Designing a minibinder against a bacterial peptidase A2 domain-containing protein

Target sequence: MGHIMSNIAIKGEKGEQTLTEILVDTGATYTVLSPEVVKEVGAMKASFTTDVELGDGRKVKAAVYLASASIDGREGPVIILSFEGAKEVIGVQTLESLGLKLDPTTGKLKATRPKGVAYFYNMSCSISKKL

Starting binder sequence: EEEEEEEEEEEEEEEENGNTYKVTLKMSKEKAQIYAQLLRNLPKLLGETGKVEVYYTKDGYAKFKVEVDADDKELAELIKQVIKFMKKMAKQ

Backbone model:
């Protein structure tokens, strides 16, 4: 089974950019994009950084951005980690936002929910008393 | 159609009380579910825990409640920034 690739459109305050052949990495919680991409689209920058451990064990500081992402007509918010020299990947948070998951048998993304269905509202019905 | 304008703009409110954040925004159920998941990911960025609750009104509003377990100023600021982002997205 080879690597899973996907196109993804990233939309910020300045515009939208479609990235092609981006690795889908289910080992990454958050999507990682280059500083050039987040600047070009005008993604909203958060006021803090977070540590990211690279595949070789080094830790770097990543800026955190917010934007809208789209894959196959599914749109949702994305948390983006960005740092110089980043290898771009699509992380699990983005897949969950878009209602997608990796299908390991086909090597393709598949839907976890239909478009336009409020499936997850049942998980939030705990607004009533807790504990 | 005059009846719908009654409280829509007033329902776009936010409230902060200690470690609890509330915001009411006009958005579809699908969009609100997606943003609830976004909010649930925020404590994880800082290694913290919290809860996110959302429910929907018939009038097309989503009411979000975010509770964080830690008194963490960075997380509080992140939540406020994400709510600001959500307000922008709700108007698109």
């Amino acid at each position: 089974m080879g690597h899973i690739m996907s196109n993804i459109a990233i939309k910020g305050e300045k515009g939208e950019q479609t990235l092609t052949e981006i690795l889908v990495d289910t080992g990454a919680t958050y999507t990682v994009l280059s500083p050039e991409v987040v600047k070009e689209v005008g993604a909203m920058k958060a006021s803090f950084t977070t540590d990211v451990e690279l595949g070789d064990g080094r830790k770097v500081k990543a800026a955190v951005y917010l934007a809208s992402a789209s894959i196959d007509g599914r749109e949702g918010p994305v948390i983006i980690l960005s740092f110089e020299g980043a290898k771009e990947v699509i992380g699990v948070q983005t897949l969950e936002s878009l209602g997608l998951k990796l299908d390991p048998t086909t090597g393709k993304l598949k839907a976890t929910r239909p478009k336009g269905v409020a499936y997850f509202y049942n998980m939030s019905c705990s607004i009533s008393k807790k504990l | 159609e005059e009846e719908e304008e009654e409280e829509e703009e007033e329902e776009e409110e936010e409230e902060e009380n200690g470690n609890t954040y509330k915001v009411t925004l006009k958005m579809s159920k699908e969009k609100a579910q997606i943003y609830a998941q976004l909010l649930r990911n925020l404590p994880k960025l800082l290694g913290e825990t919290g809860k996110v609750e959302v429910y929907y009104t018939k009038d097309g509003y989503a009411k979000f409640k975010v509770e964080v377990d830690a008194d963490d100023k960075e997380l509080a600021e992140l939540i406020k920034q994400v709510i600001k982002f959500m307000k922008k997205m709700a108007k698109q």

All structures and binding outcomes here are computed predictions, not measurements.

Problem: The binder's I34, in helix 1, rests against target P77 and R113. Is predicted binding tighter or looser after I34L?

Solution: Neither, really. Leucine keeps P77 and gives up R113, so the exact branching seems unimportant. The starting design remains the parent sequence.

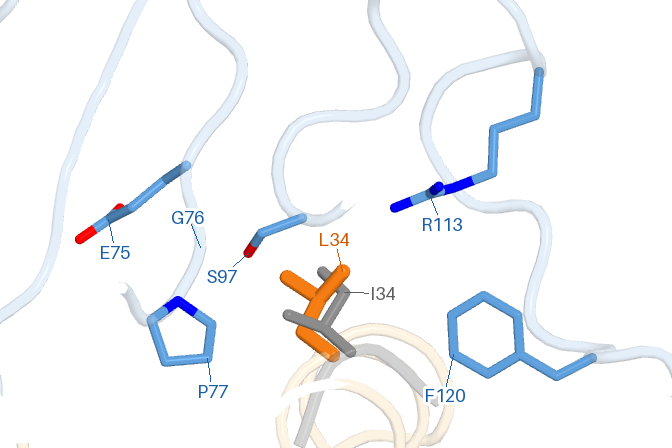
I34L near target P77 and R113, with the old side chain gray, the new one orange and target residues blue. In every panel, a dashed line is a polar contact in that particular model; the text follows the consensus of the predictions, so the two can differ.

Problem: The binder's E53, in strand 3, touches target S126. Does E53G make this a better binder in the model?

Solution: No, it's about the same. Glycine makes no lasting contact, suggesting that the glutamate contributes little. The parent sequence stands.

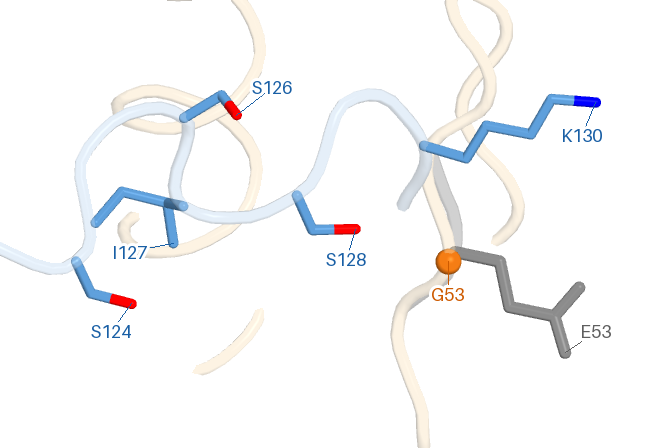
E53G near target S124 and S126.

Problem: Binder I34 meets target P77 and R113, and binder E53 meets target S126. Is the I34L/E53A mutant predicted to bind less or more avidly than the parent sequence?

Solution: About equally avidly, so it is not kept. L34 touches target P77 and A118, while A53 only grazes target C125. Both positions again appear tolerant.

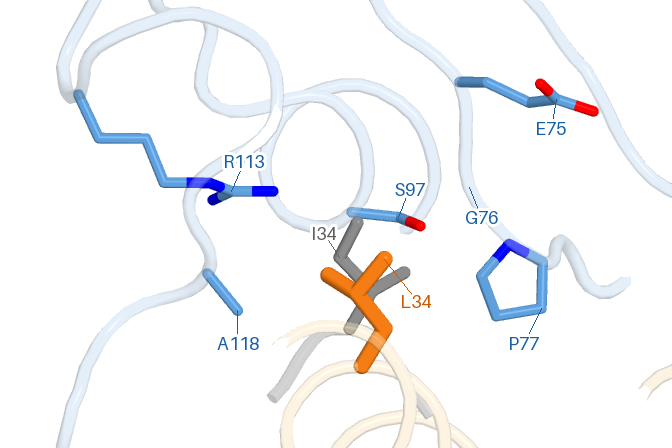
I34L near target P77, R113 and A118.

Problem: The binder's K88, in helix 2, forms a salt bridge with target E13. Evaluate K88I: is it computed to be better, worse or equivalent?

Solution: Roughly equivalent, and not adopted. Isoleucine just brushes target M44, and the binder shifts position. The salt bridge appears dispensable.

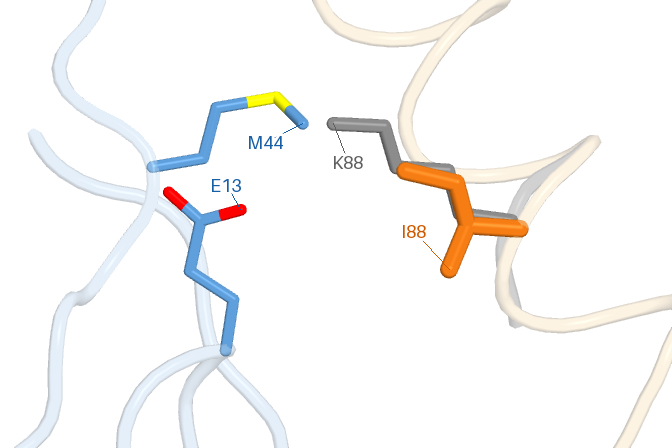
K88I near target E13 and M44.

Problem: The binder's Q37, in helix 1, lightly touches target E96 and S97. Is modelled binding tighter or looser after Q37N?

Solution: Neither, and the parent sequence stays. Although the binder shifts, asparagine still only skims these residues and target Q93, probably exchanging one marginal contact for another.

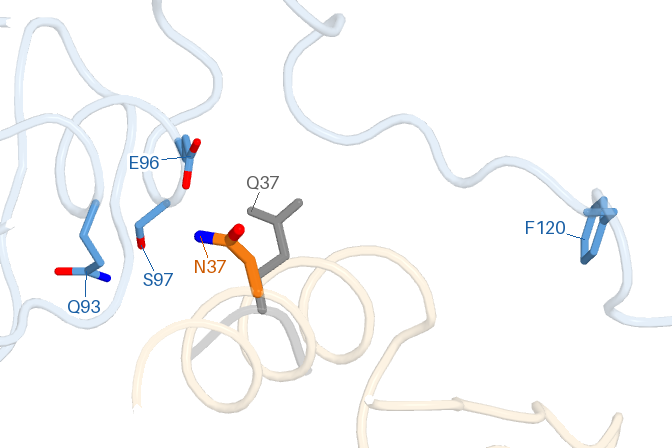
Q37N near target Q93, E96 and S97.

Problem: The binder's A36, in helix 1, has no lasting contact with the target. Does A36F improve predicted binding?

Solution: Yes, it does. The ring lies against target M123, S124 and C125, a strand near the end of the chain, and probably buries surface that alanine cannot reach. This mutant becomes the parent sequence.

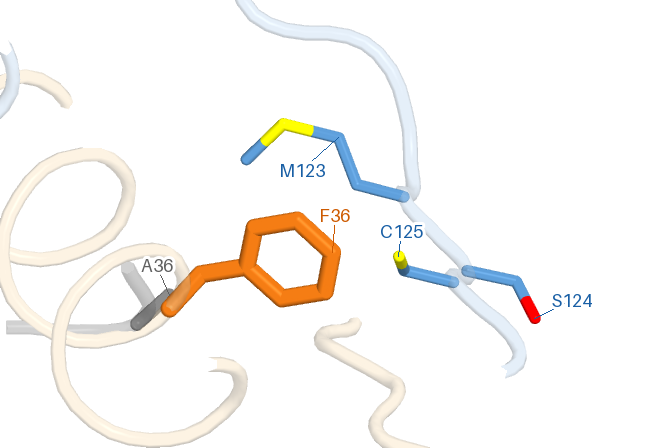
A36F near target M123, S124 and C125.

Problem: In helix 1, binder A32 touches target F120, while binder N41 meets target Y30 and Q93, with a backbone hydrogen bond to Y30. Is A32L/N41W expected to bind less or more avidly than the parent sequence?

Solution: Less avidly, so both replacements are dropped. W41 keeps its partners and adds target T29 and E96, but L32 leaves F120 and barely reaches target M123. Binder E30 also loses its hydrogen bond to target G116. The added bulk may unsettle the helix, though neither replacement can be blamed alone.

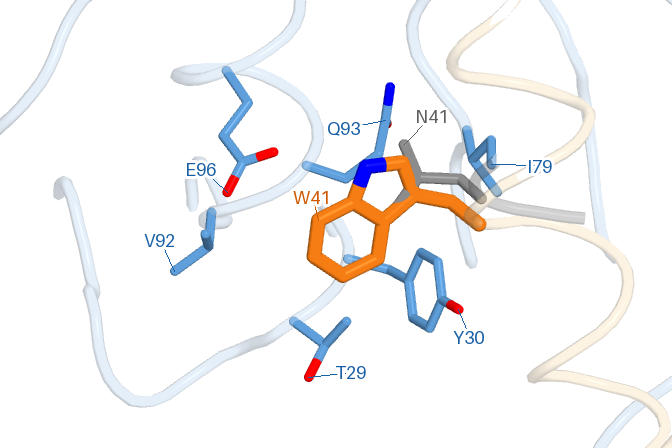
N41W near target T29, Y30, Q93 and E96.

Problem: The binder's V52, in strand 3, pairs backbone to backbone with target C125. Evaluate V52L: better, worse or equivalent in the prediction?

Solution: A far worse binder, and discarded. Leucine keeps the hydrogen bond and adds packing with C125, but binder K44 loses target I127 and binder E53 loses target S124. Valine's compact, beta-branched shape may suit the paired strands better.

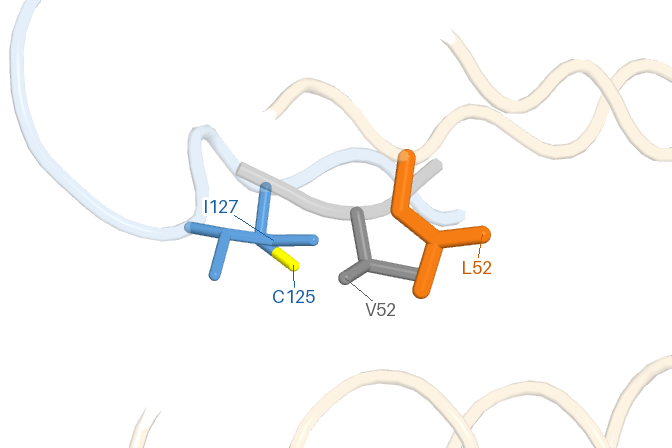
V52L near target C125 and I127.

Problem: The binder's F85, in helix 2, nestles among target M44, L66, A67 and P77. Is predicted binding tighter or looser after F85V?

Solution: Much looser, so phenylalanine stays. Valine reaches only M44. It is hydrophobic, but apparently too small to cover this nonpolar patch.

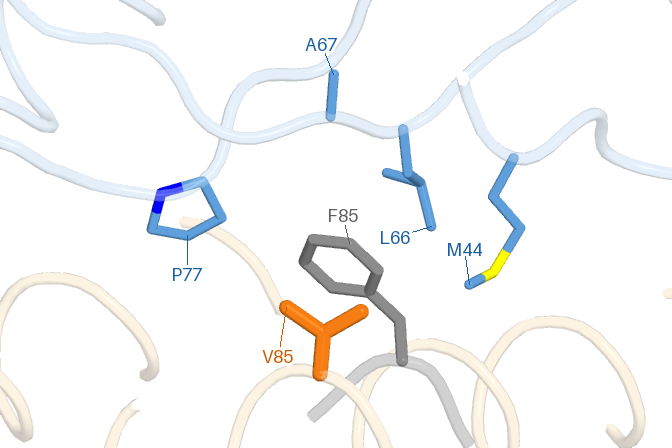
F85V near target M44, L66, A67 and P77.

Problem: The binder's L45, in helix 1, contacts target Y30, F48 and V64, with a backbone hydrogen bond to Y30. Does L45M make a better binder in the model?

Solution: Yes, it does. Methionine loses the hydrogen bond but keeps the packing and extends it to target I79. Its longer, flexible chain probably fits this hydrophobic surface more closely. L45M joins A36F in the parent sequence.

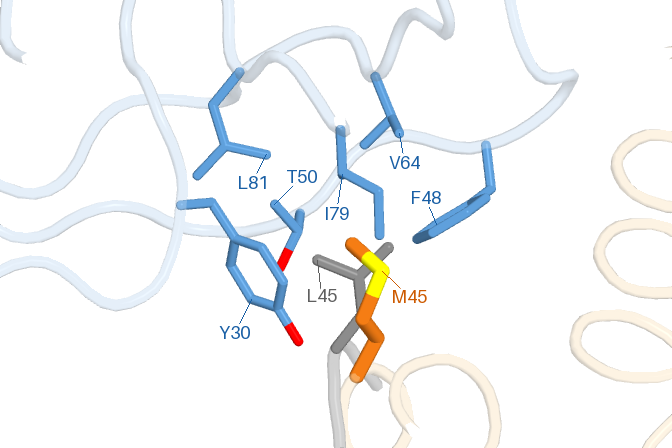
L45M near target Y30, F48, V64 and I79.

Problem: The binder's Y56, in strand 3, leans on target F120 and pairs with the backbone of target Y121. Is Y56R computed to bind less or more avidly than the parent sequence?

Solution: Less avidly, and it is set aside. Arginine still touches F120, but a hydrogen bond to target N122 replaces the Y121 pairing. Disturbed strand pairing and the loss of an aromatic partner for F120 are plausible causes.

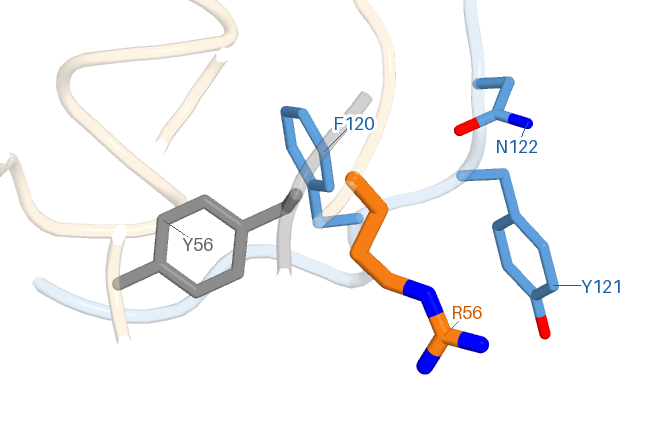
Y56R near target F120, Y121 and N122.

Problem: Binder F85 covers target M44, L66, A67 and P77. Evaluate F85K: is the predicted binder better, worse or equivalent?

Solution: Far worse, and not kept. The model finds no reliable way to place the mutant on the target. A charged group probably fits poorly on this hydrophobic patch.

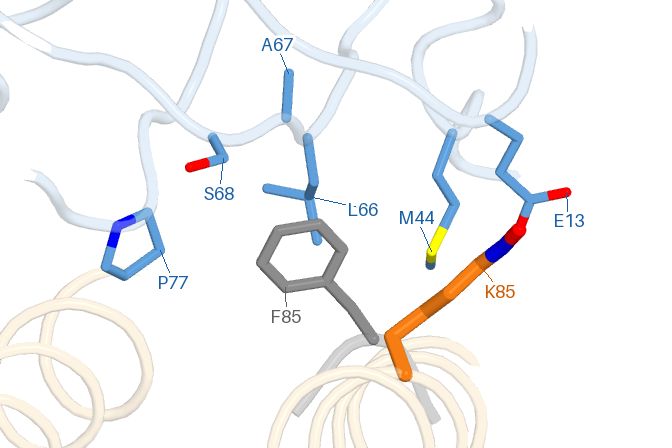
F85K near target M44, L66, A67 and P77.

Problem: Binder I34 touches target P77 and R113, and binder F36 lies along target M123, S124 and C125. Is modelled binding tighter or looser after I34Q/F36Y?

Solution: Tighter. Q34 stays against P77 and hydrogen-bonds to the backbones of target E75 and S97. Y36 still covers M123 and S124 and hydrogen-bonds to the backbones of S124 and C125. Both seem to satisfy exposed backbone groups while preserving packing, but their separate effects are unknown. Both enter the parent sequence.

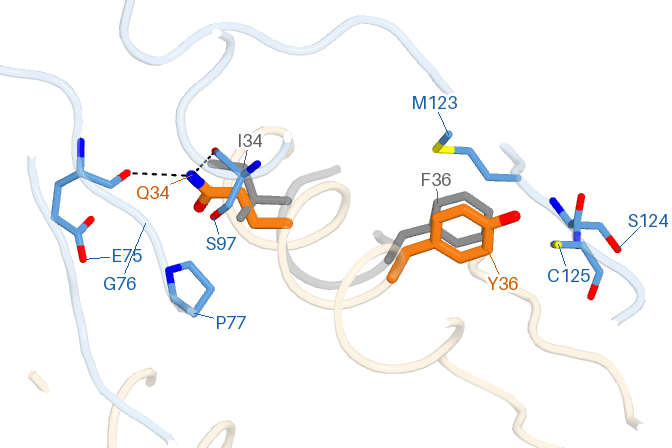
I34Q/F36Y near target E75, P77, S97, M123, S124 and C125.

Problem: Binder F85 now sits against target M44, L66 and A67. Does F85N improve predicted binding?

Solution: No, it worsens it, and the parent sequence stands. Asparagine holds no lasting contact, and binder Q81 and K84 lose target A46 and M44, respectively. Like valine and lysine, it presumably cannot replace the ring's broad nonpolar surface.

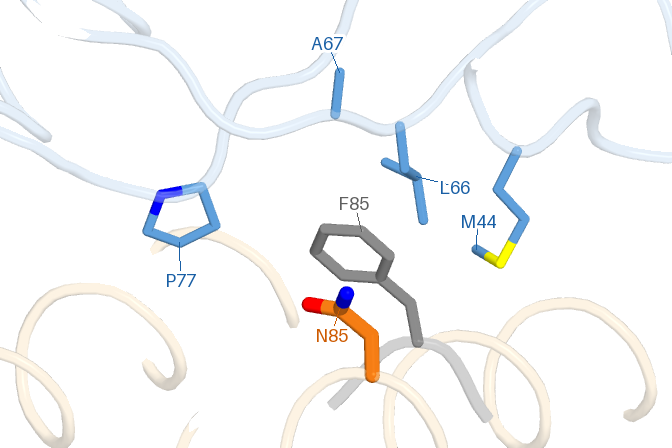
F85N near target M44, L66 and A67.

Problem: Binder K31, in helix 1, forms a salt bridge with target E75, and binder Y55, in strand 3, touches target N122. Is K31L/Y55I expected to bind less or more avidly than the parent sequence?

Solution: Less avidly, so neither replacement is kept. L31 trades the salt bridge for contact with target P77, and I55 has no lasting partner. Either loss, or both, could be responsible.

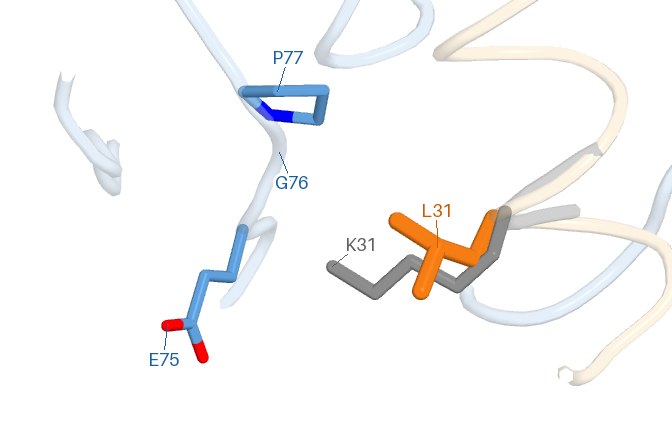
K31L near target E75 and P77.

Problem: The binder's P43, in helix 1, rests on target I127. Evaluate P43D: better, worse or equivalent in the model?

Solution: A worse binder, and not adopted. Aspartate hardly meets I127, and binder K44 loses it too. A carboxylate is likely a poorer neighbour for isoleucine than proline's nonpolar ring.

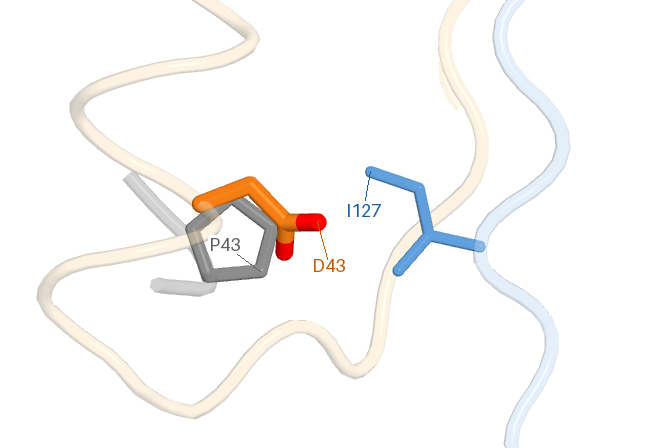
P43D near target I127.

Problem: Binder E53 now touches target S124. Is predicted binding tighter or looser after E53Q?

Solution: Neither, really. Glutamine makes the same contact, so the charge seems unimportant, in line with the glycine and alanine mutants. The parent sequence is unchanged.

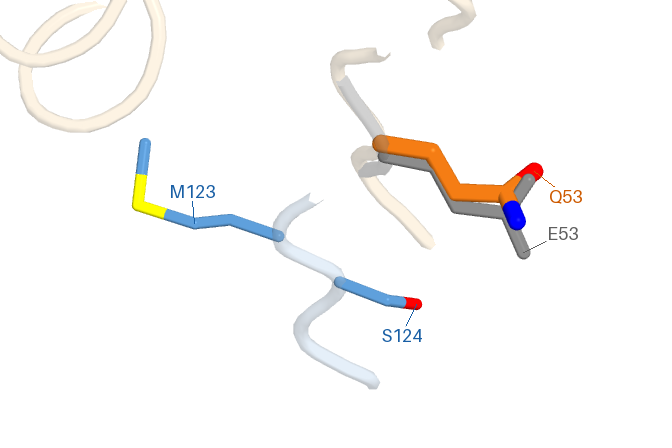
E53Q near target M123 and S124.

The best design carries I34Q/A36Y/L45M relative to the start. It is predicted to bind far better, with a confidently modelled interface.

Final binder sequence: EEEEEEEEEEEEEEEENGNTYKVTLKMSKEKAQQYYQLLRNLPKMLGETGKVEVYYTKDGYAKFKVEVDADDKELAELIKQVIKFMKKMAKQ

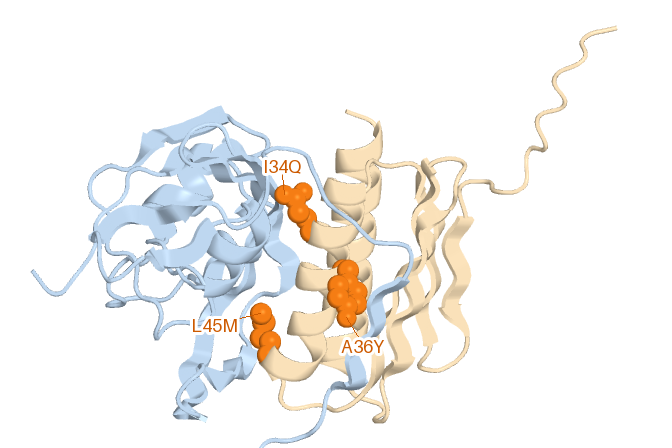
The final complex, with the target pale blue, the binder pale orange and side chains that differ from the start as orange spheres.

The predictions favor a binder that covers the target's hydrophobic surface with both helices. Binder position 85 wants a large nonpolar side chain against target M44, L66 and A67, and phenylalanine outperforms valine, lysine and asparagine. At binder position 45, methionine is preferred to leucine, finally reaching target Y30, V52, V64 and I79. Binder position 36 favors an aromatic ring over target M123 and S124. Tyrosine there together with glutamine at 34 does better still, probably by adding hydrogen bonds to the target's backbone.

The predictions also favor pairing binder strand 3 with the target strand around Y121 to I127, keeping compact valine at binder position 52, tyrosine at 56, and proline at 43 against target I127. Binder positions 37, 53 and 88 tolerate the replacements tried. The changes to avoid are shrinking F85 or making it polar, putting leucine at 52, introducing charge at 43 or 56, and the combinations A32L/N41W and K31L/Y55I.